The starting design is a 63-residue minibinder that lays its third helix against a bacterial plasmid stabilization protein, on a site made mostly of helices with a strand along one edge.

Target sequence: MIPYSFHPEAEAELVGAALFYESRMVGLGRAFATEVERTVSLIREHPDAGSPAGLPHRQMRVHRFPYSVVYRRDQESLLILAVAHQRRHPGYWRRRV

Starting binder sequence: MSEEIERRQRKFIEEQLRASGVKPTPEALDEILREFRKRVPPEDQESSSPLGLYLVIADFLHQ

Here is the predicted structure of the unmutated complex.
Amino acid sequence: MIPYSFHPEAEAELVGAALFYESRMVGLGRAFATEVERTVSLIREHPDAGSPAGLPHRQMRVHRFPYSVVYRRDQESLLILAVAHQRRHPGYWRRRV
Amino acid sequence: MSEEIERRQRKFIEEQLRASGVKPTPEALDEILREFRKRVPPEDQESSSPLGLYLVIADFLHQ
Repeated sequence: MIPYSFHPEAEAELVGAALFYESRMVGLGRAFATEVERTVSLIREHPDAGSPAGLPHRQMRVHRFPYSVVYRRDQESLLILAVAHQRRHPGYWRRRV
Repeated sequence: MSEEIERRQRKFIEEQLRASGVKPTPEALDEILREFRKRVPPEDQESSSPLGLYLVIADFLHQ
């Protein structure tokens, strides 16, 4: 599969959201991270399947959670720019490089 | 190189265990890394992605 990496701020968003969900219900943080992992796997198999989020960025919704994975293709690899809650200001992650 | 990546991985494990109220012993870190290397494809083990490692940690905490 295509190689990929997480922007440090996207990592912080993943971990922060997982901690939030785990504080609400044991096992829910793990369920969230599992759905993010599934979403990233789909992106790696089909990089063009995500919805445009302002070129060169695309996004794909995380199943069952109000989050999307924001990414871009950097030639032969993918960069995960954000694990974005749907109520955040659209495009707040655009400065991430 | 691979030593720097392993150092970052151990630090990440420590942070997640402490956040969950679990003492990060050398034995726990070694077990989590062993399971990570077993479950995650070699080409992804040096990625900056936290997903594979986080899920192994989550499973360790749910035992």

The binder's P50, L51, Y54 and L55 cover the largely nonpolar middle of the site. On one side, its serines 47 to 49 hydrogen-bond to the target's strand and D44 pairs with target R44; on the other, D59 pairs with target R30. All structures and binding outcomes here are computed, with no experimental affinity data behind them. Each candidate is made from the best design so far, the incumbent, and compared with it.

We begin with P50F, at a helix 3 proline that rests against target F6, E11 and L14. As far as predicted binding goes, the mutation is detrimental, and the starting design stays. The phenylalanine keeps only the E11 contact, which suggests that the ring cannot settle where the proline sits.

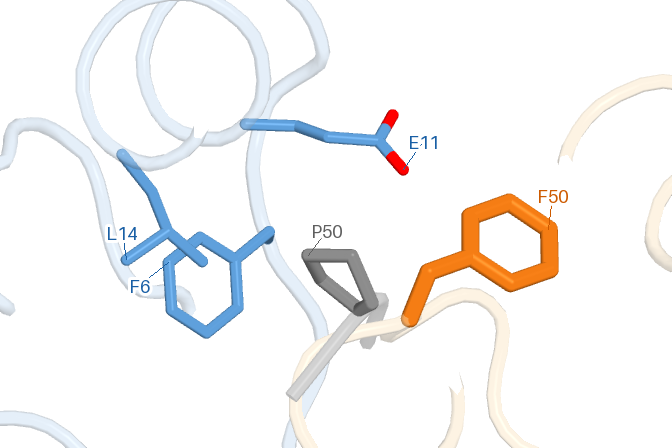
P50F beside target F6, E11 and L14, with the old side chain gray, the new one orange and target residues blue. Here and below, any dashes link polar atoms that lie close in one sampled model; some don't hold up in repeat predictions, and the text doesn't count them.

Y54H replaces the tyrosine one turn along, which lies against target A18 and A33. This candidate is predicted to bind far less strongly than the incumbent and is dropped. It cannot be placed reliably on the target, so there are no new contacts to read. A smaller, more polar ring plausibly makes a poor cover for the alanines.

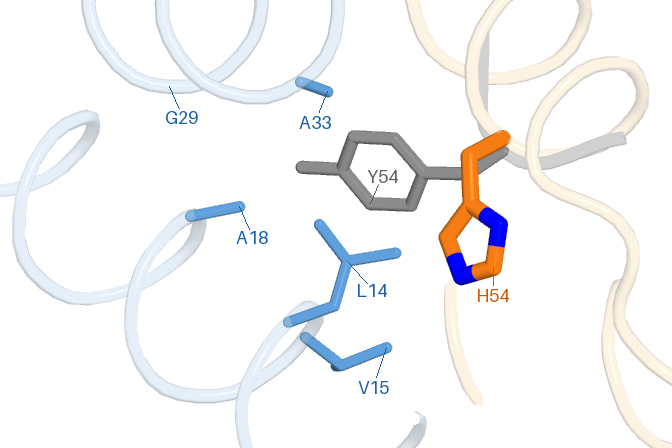
Y54H laid onto the earlier design's pose, with target L14, V15, A18, G29 and A33.

P50N puts an amide in place of the proline that touches target F6, E11 and L14. Here the computed binding is about on par with that of the incumbent, which stays. The asparagine contacts target E11 and hydrogen-bonds to it through both backbone and side chain, and binder L55 picks up target T34. However, binder S48 and S49 lose their hydrogen bonds to the target strand, so gains and losses may cancel.

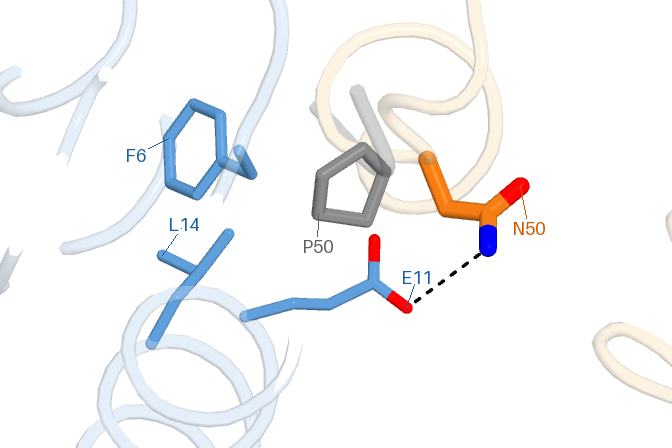
P50N with target F6, E11 and L14.

P50A trims the same proline, seated on target F6, E11 and L14, to a methyl group. For predicted binding the mutation is beneficial, and this candidate becomes the incumbent. Alanine touches only target E11, and the strand hydrogen bonds of binder S48 and S49 go again, as does S49's packing against target Y4. In exchange, binder L51 reaches target A33 and Y54 reaches target G29. A small residue here probably lets the helix settle toward that part of the target.

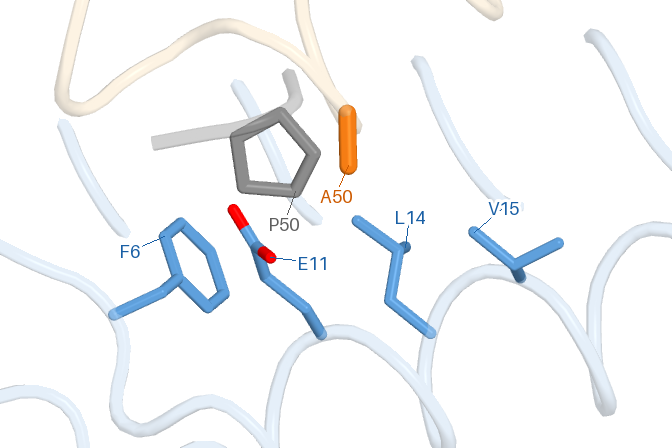
P50A with target F6, E11, L14 and V15.

L55I alters a helix 3 leucine that now contacts target A33, T34 and E37. The candidate is predicted to bind more strongly, making P50A+L55I the incumbent. Isoleucine keeps A33 and E37 and trades T34 for target R30, against which binder D59 now also rests. Binder R39 gains a salt bridge to target E37, though it also comes near the like-charged R30. The differently branched side chain may seat the binder better along this helix.

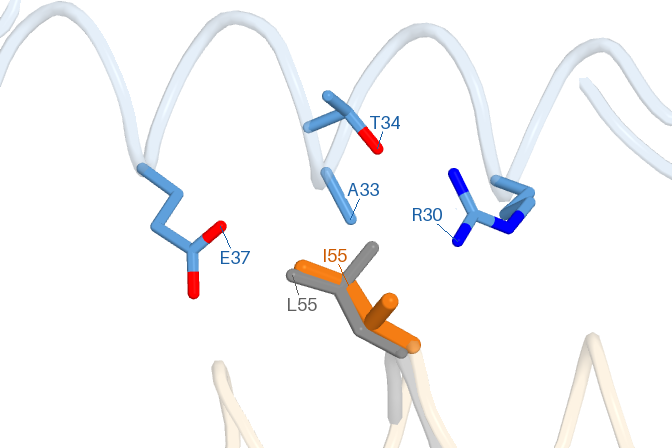
L55I with target R30, A33, T34 and E37.

A50F brings phenylalanine back, replacing the alanine that touches target E11. The modelled binding is far weaker than the incumbent's, so alanine stays. F50 contacts E11 and adds a backbone hydrogen bond to it, and binder S49 meets target F6. But binder S47 no longer rests on target Y4, and Y54 leaves target G29. Bulk here seems to disturb the seating that alanine allows.

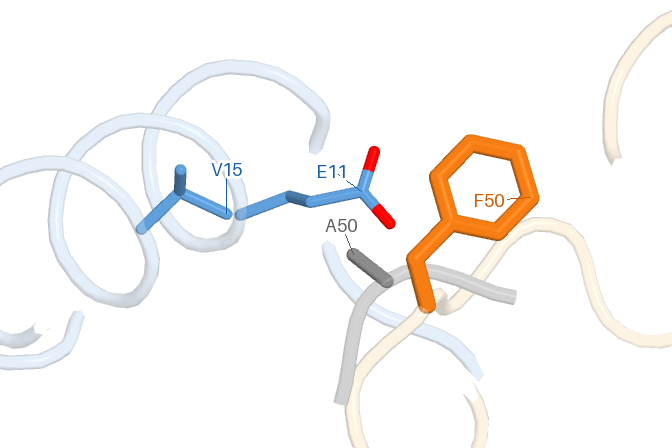
A50F with target E11 and V15.

H62N changes the histidine near the end of helix 3, which leans on V26 in a target loop. In terms of predicted binding, the mutation is essentially neutral and is not kept. Asparagine only grazes V26, so this peripheral contact probably contributes little.

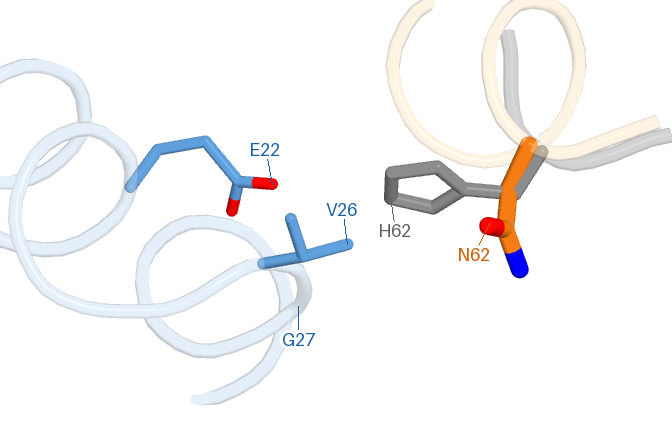
H62N with target E22, V26 and G27.

S47Q lengthens a serine early in helix 3 that sits against target Y4 and hydrogen-bonds to its backbone. The candidate is expected to bind far less strongly than the incumbent and is discarded. Glutamine merely brushes target Y4 and S5, without the hydrogen bond. A short hydroxyl apparently fits the distance to the strand, which a longer amide would overshoot.

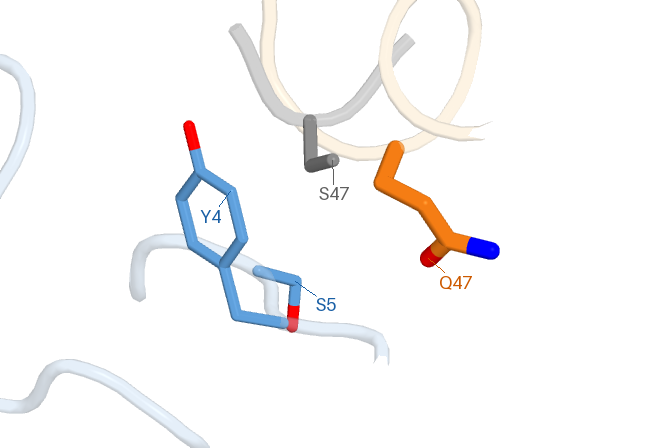
S47Q with target Y4 and S5.

S20M moves to helix 1, at a serine with no consistent target contact. Its computed binding is roughly level with the incumbent's, so serine remains. Methionine reaches target L19, and so do binder A19 and Y54. These added contacts at the rim bring no evident benefit, perhaps because they stay partly exposed.

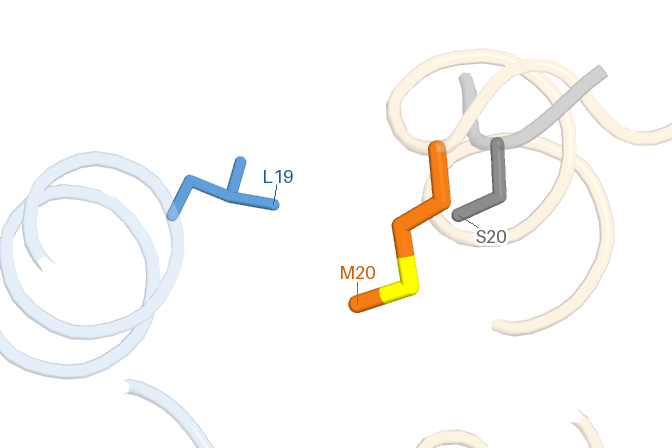
S20M with target L19.

Y54M replaces the tyrosine that now covers target A18, G29 and A33. For modelled binding this is detrimental, and the incumbent stands. Methionine only skims target A18 and L19, while binder S48 gains a hydrogen bond to target Y4 and S47 loses its packing there. Together with the histidine result, this suggests that a floor of alanine and glycine needs a broad ring to cover it.

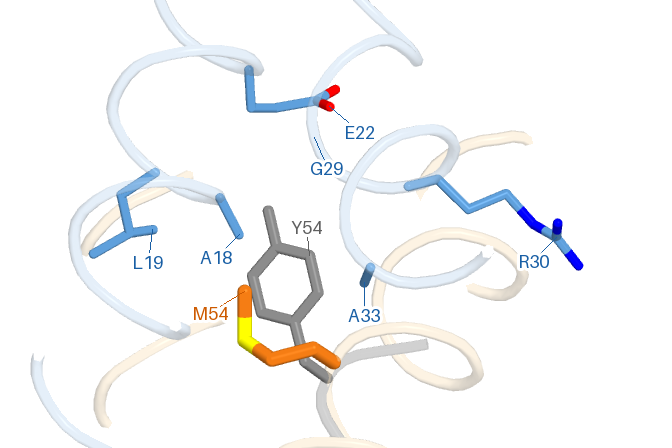
Y54M with target A18, L19, E22, G29, R30 and A33.

D44E adds a methylene to the helix 3 aspartate that forms a salt bridge with target R44. The candidate is predicted to bind far less strongly than the incumbent and is set aside. Glutamate keeps the salt bridge, and the only contact lost is the packing of binder S47 against target Y4. The extra length may strain the local geometry, but the contacts do not explain so large a drop.

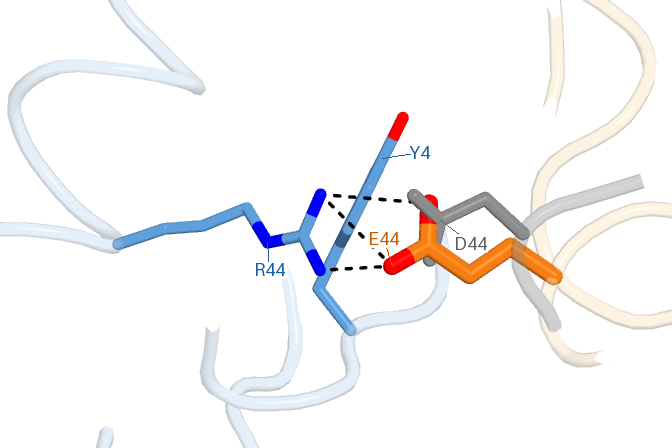
D44E with target Y4 and R44.

R39E reverses the charge of a helix 2 arginine that pairs with target E37 and lies near target R30. Predicted binding is far weaker than that of the incumbent, which keeps its arginine. Glutamate finds no lasting partner, not even R30. Binder S48 replaces S47 in resting on target Y4, and Y54 loses target G29. The likely cost is the broken salt bridge, perhaps with repulsion from E37.

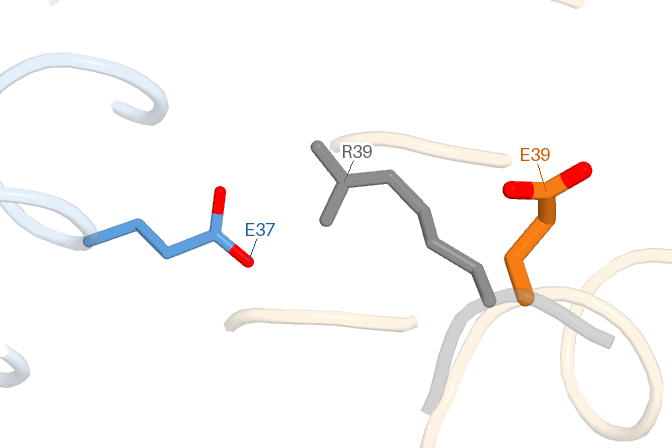
R39E with target E37.

A58V enlarges a helix 3 alanine that touches target R30. As far as computed binding goes, this is strongly detrimental, and it is not carried forward. Valine still touches R30, but binder I55 loses target E37. Branching close to the backbone may crowd the interface, and valine also suits a helix less well than alanine.

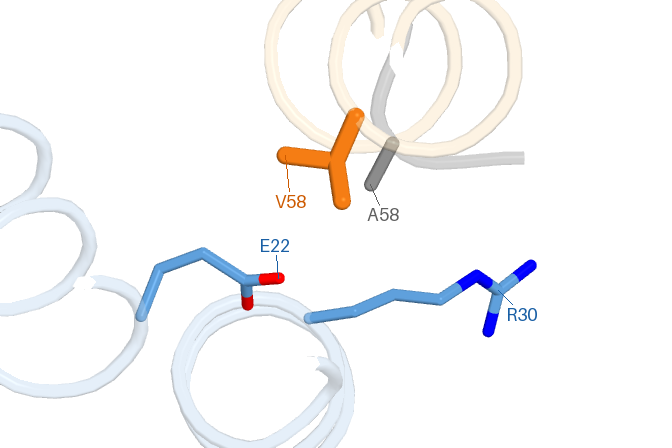
A58V with target E22 and R30.

D44W puts an indole in place of the aspartate paired with target R44. This candidate is expected to bind far less strongly, so the incumbent is unchanged. No dependable binding pose emerges. Tryptophan cannot form the salt bridge, but since glutamate also fares badly, size may matter here as well as charge.

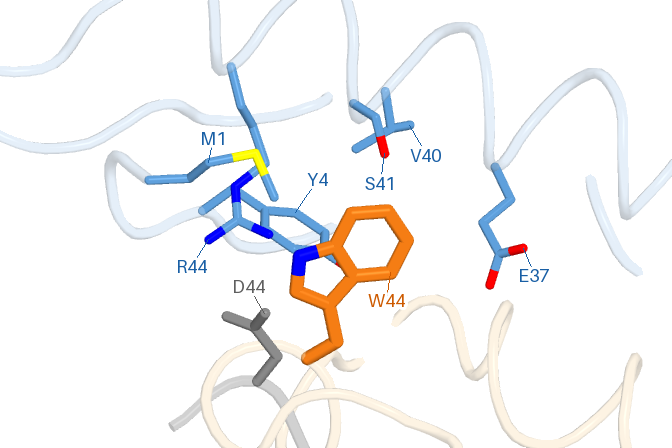
D44W laid onto the earlier design's pose, with target M1, Y4, E37, V40, S41 and R44.

A58Q swaps the alanine beside target R30 for glutamine. Its predicted binding is stronger than the incumbent's, and the mutation joins P50A+L55I. Glutamine lies against R30 with no change in contact partners, so the contacts alone do not explain the gain. Unlike valine, it is unbranched near the backbone and may run along the arginine without crowding it.

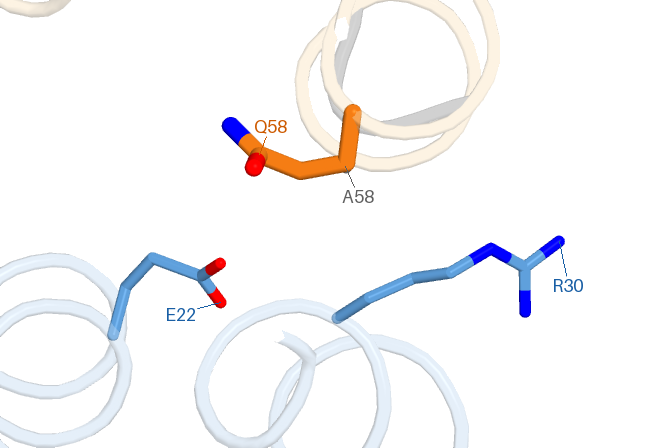
A58Q with target E22 and R30.

S48I changes a helix 3 serine that by now only grazes target Y4. For predicted binding the mutation is strongly detrimental, and serine stays. Isoleucine makes just a glancing contact with target E11. Binder S47 stops resting on target Y4, and Y54 loses both target G29 and a hydrogen bond to the backbone of target A18. The bulkier residue seems to displace the helix well beyond its own position.

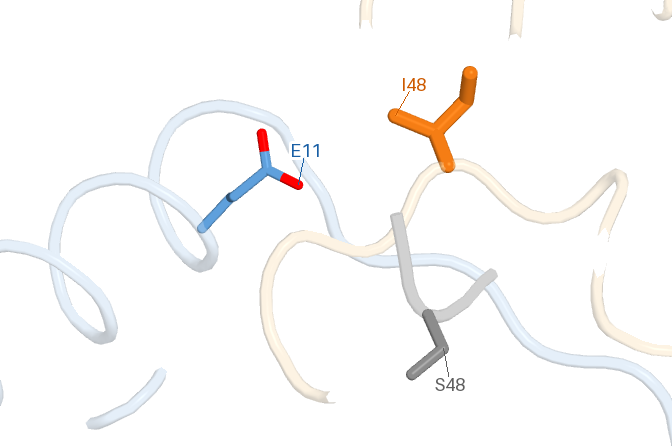
S48I with target E11, the old binder laid onto the new pose.

The best design overall is P50A+L55I+A58Q. It is predicted to bind far better than the starting design, and its interface is modelled with confidence.

Final binder sequence: MSEEIERRQRKFIEEQLRASGVKPTPEALDEILREFRKRVPPEDQESSSALGLYIVIQDFLHQ

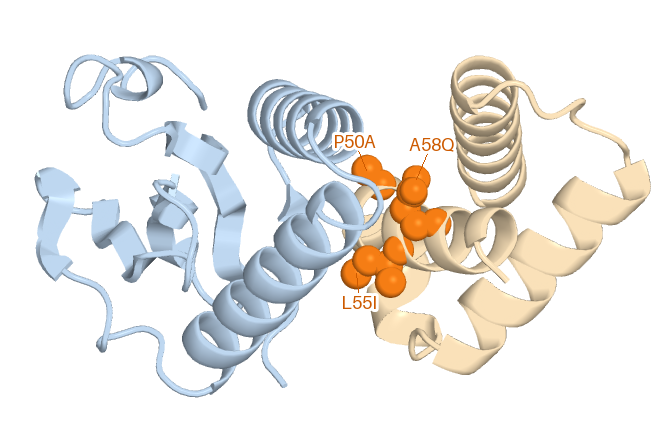
The whole final complex, with the target pale blue, the binder pale orange and the side chains of P50A+L55I+A58Q as orange spheres.

Against this target, the predictions favor a closely seated helix with a nonpolar centre. Binder L51, never varied here, lies among target F6, L14, A33, V36 and E37. Tyrosine at 54 covers target A18, G29 and A33, and isoleucine at 55 spans target R30, A33 and E37. Flanking them, the predictions prefer a small alanine at 50 and glutamine at 58, beside target R30. Binder F12, also untested, adds a contact with target V15.

Around that centre they favor polar groups of matching reach and charge: aspartate at 44 for target R44, serine at 47 for the backbone of target Y4, and arginine at 39 for target E37, with the unvaried D59 pairing with target R30. They disfavor bulky residues at 48 and 50, longer ones at 44 and 47, valine at 58, an acid at 39, and histidine or methionine at 54. The changes tried at rim positions 20 and 62 make little predicted difference.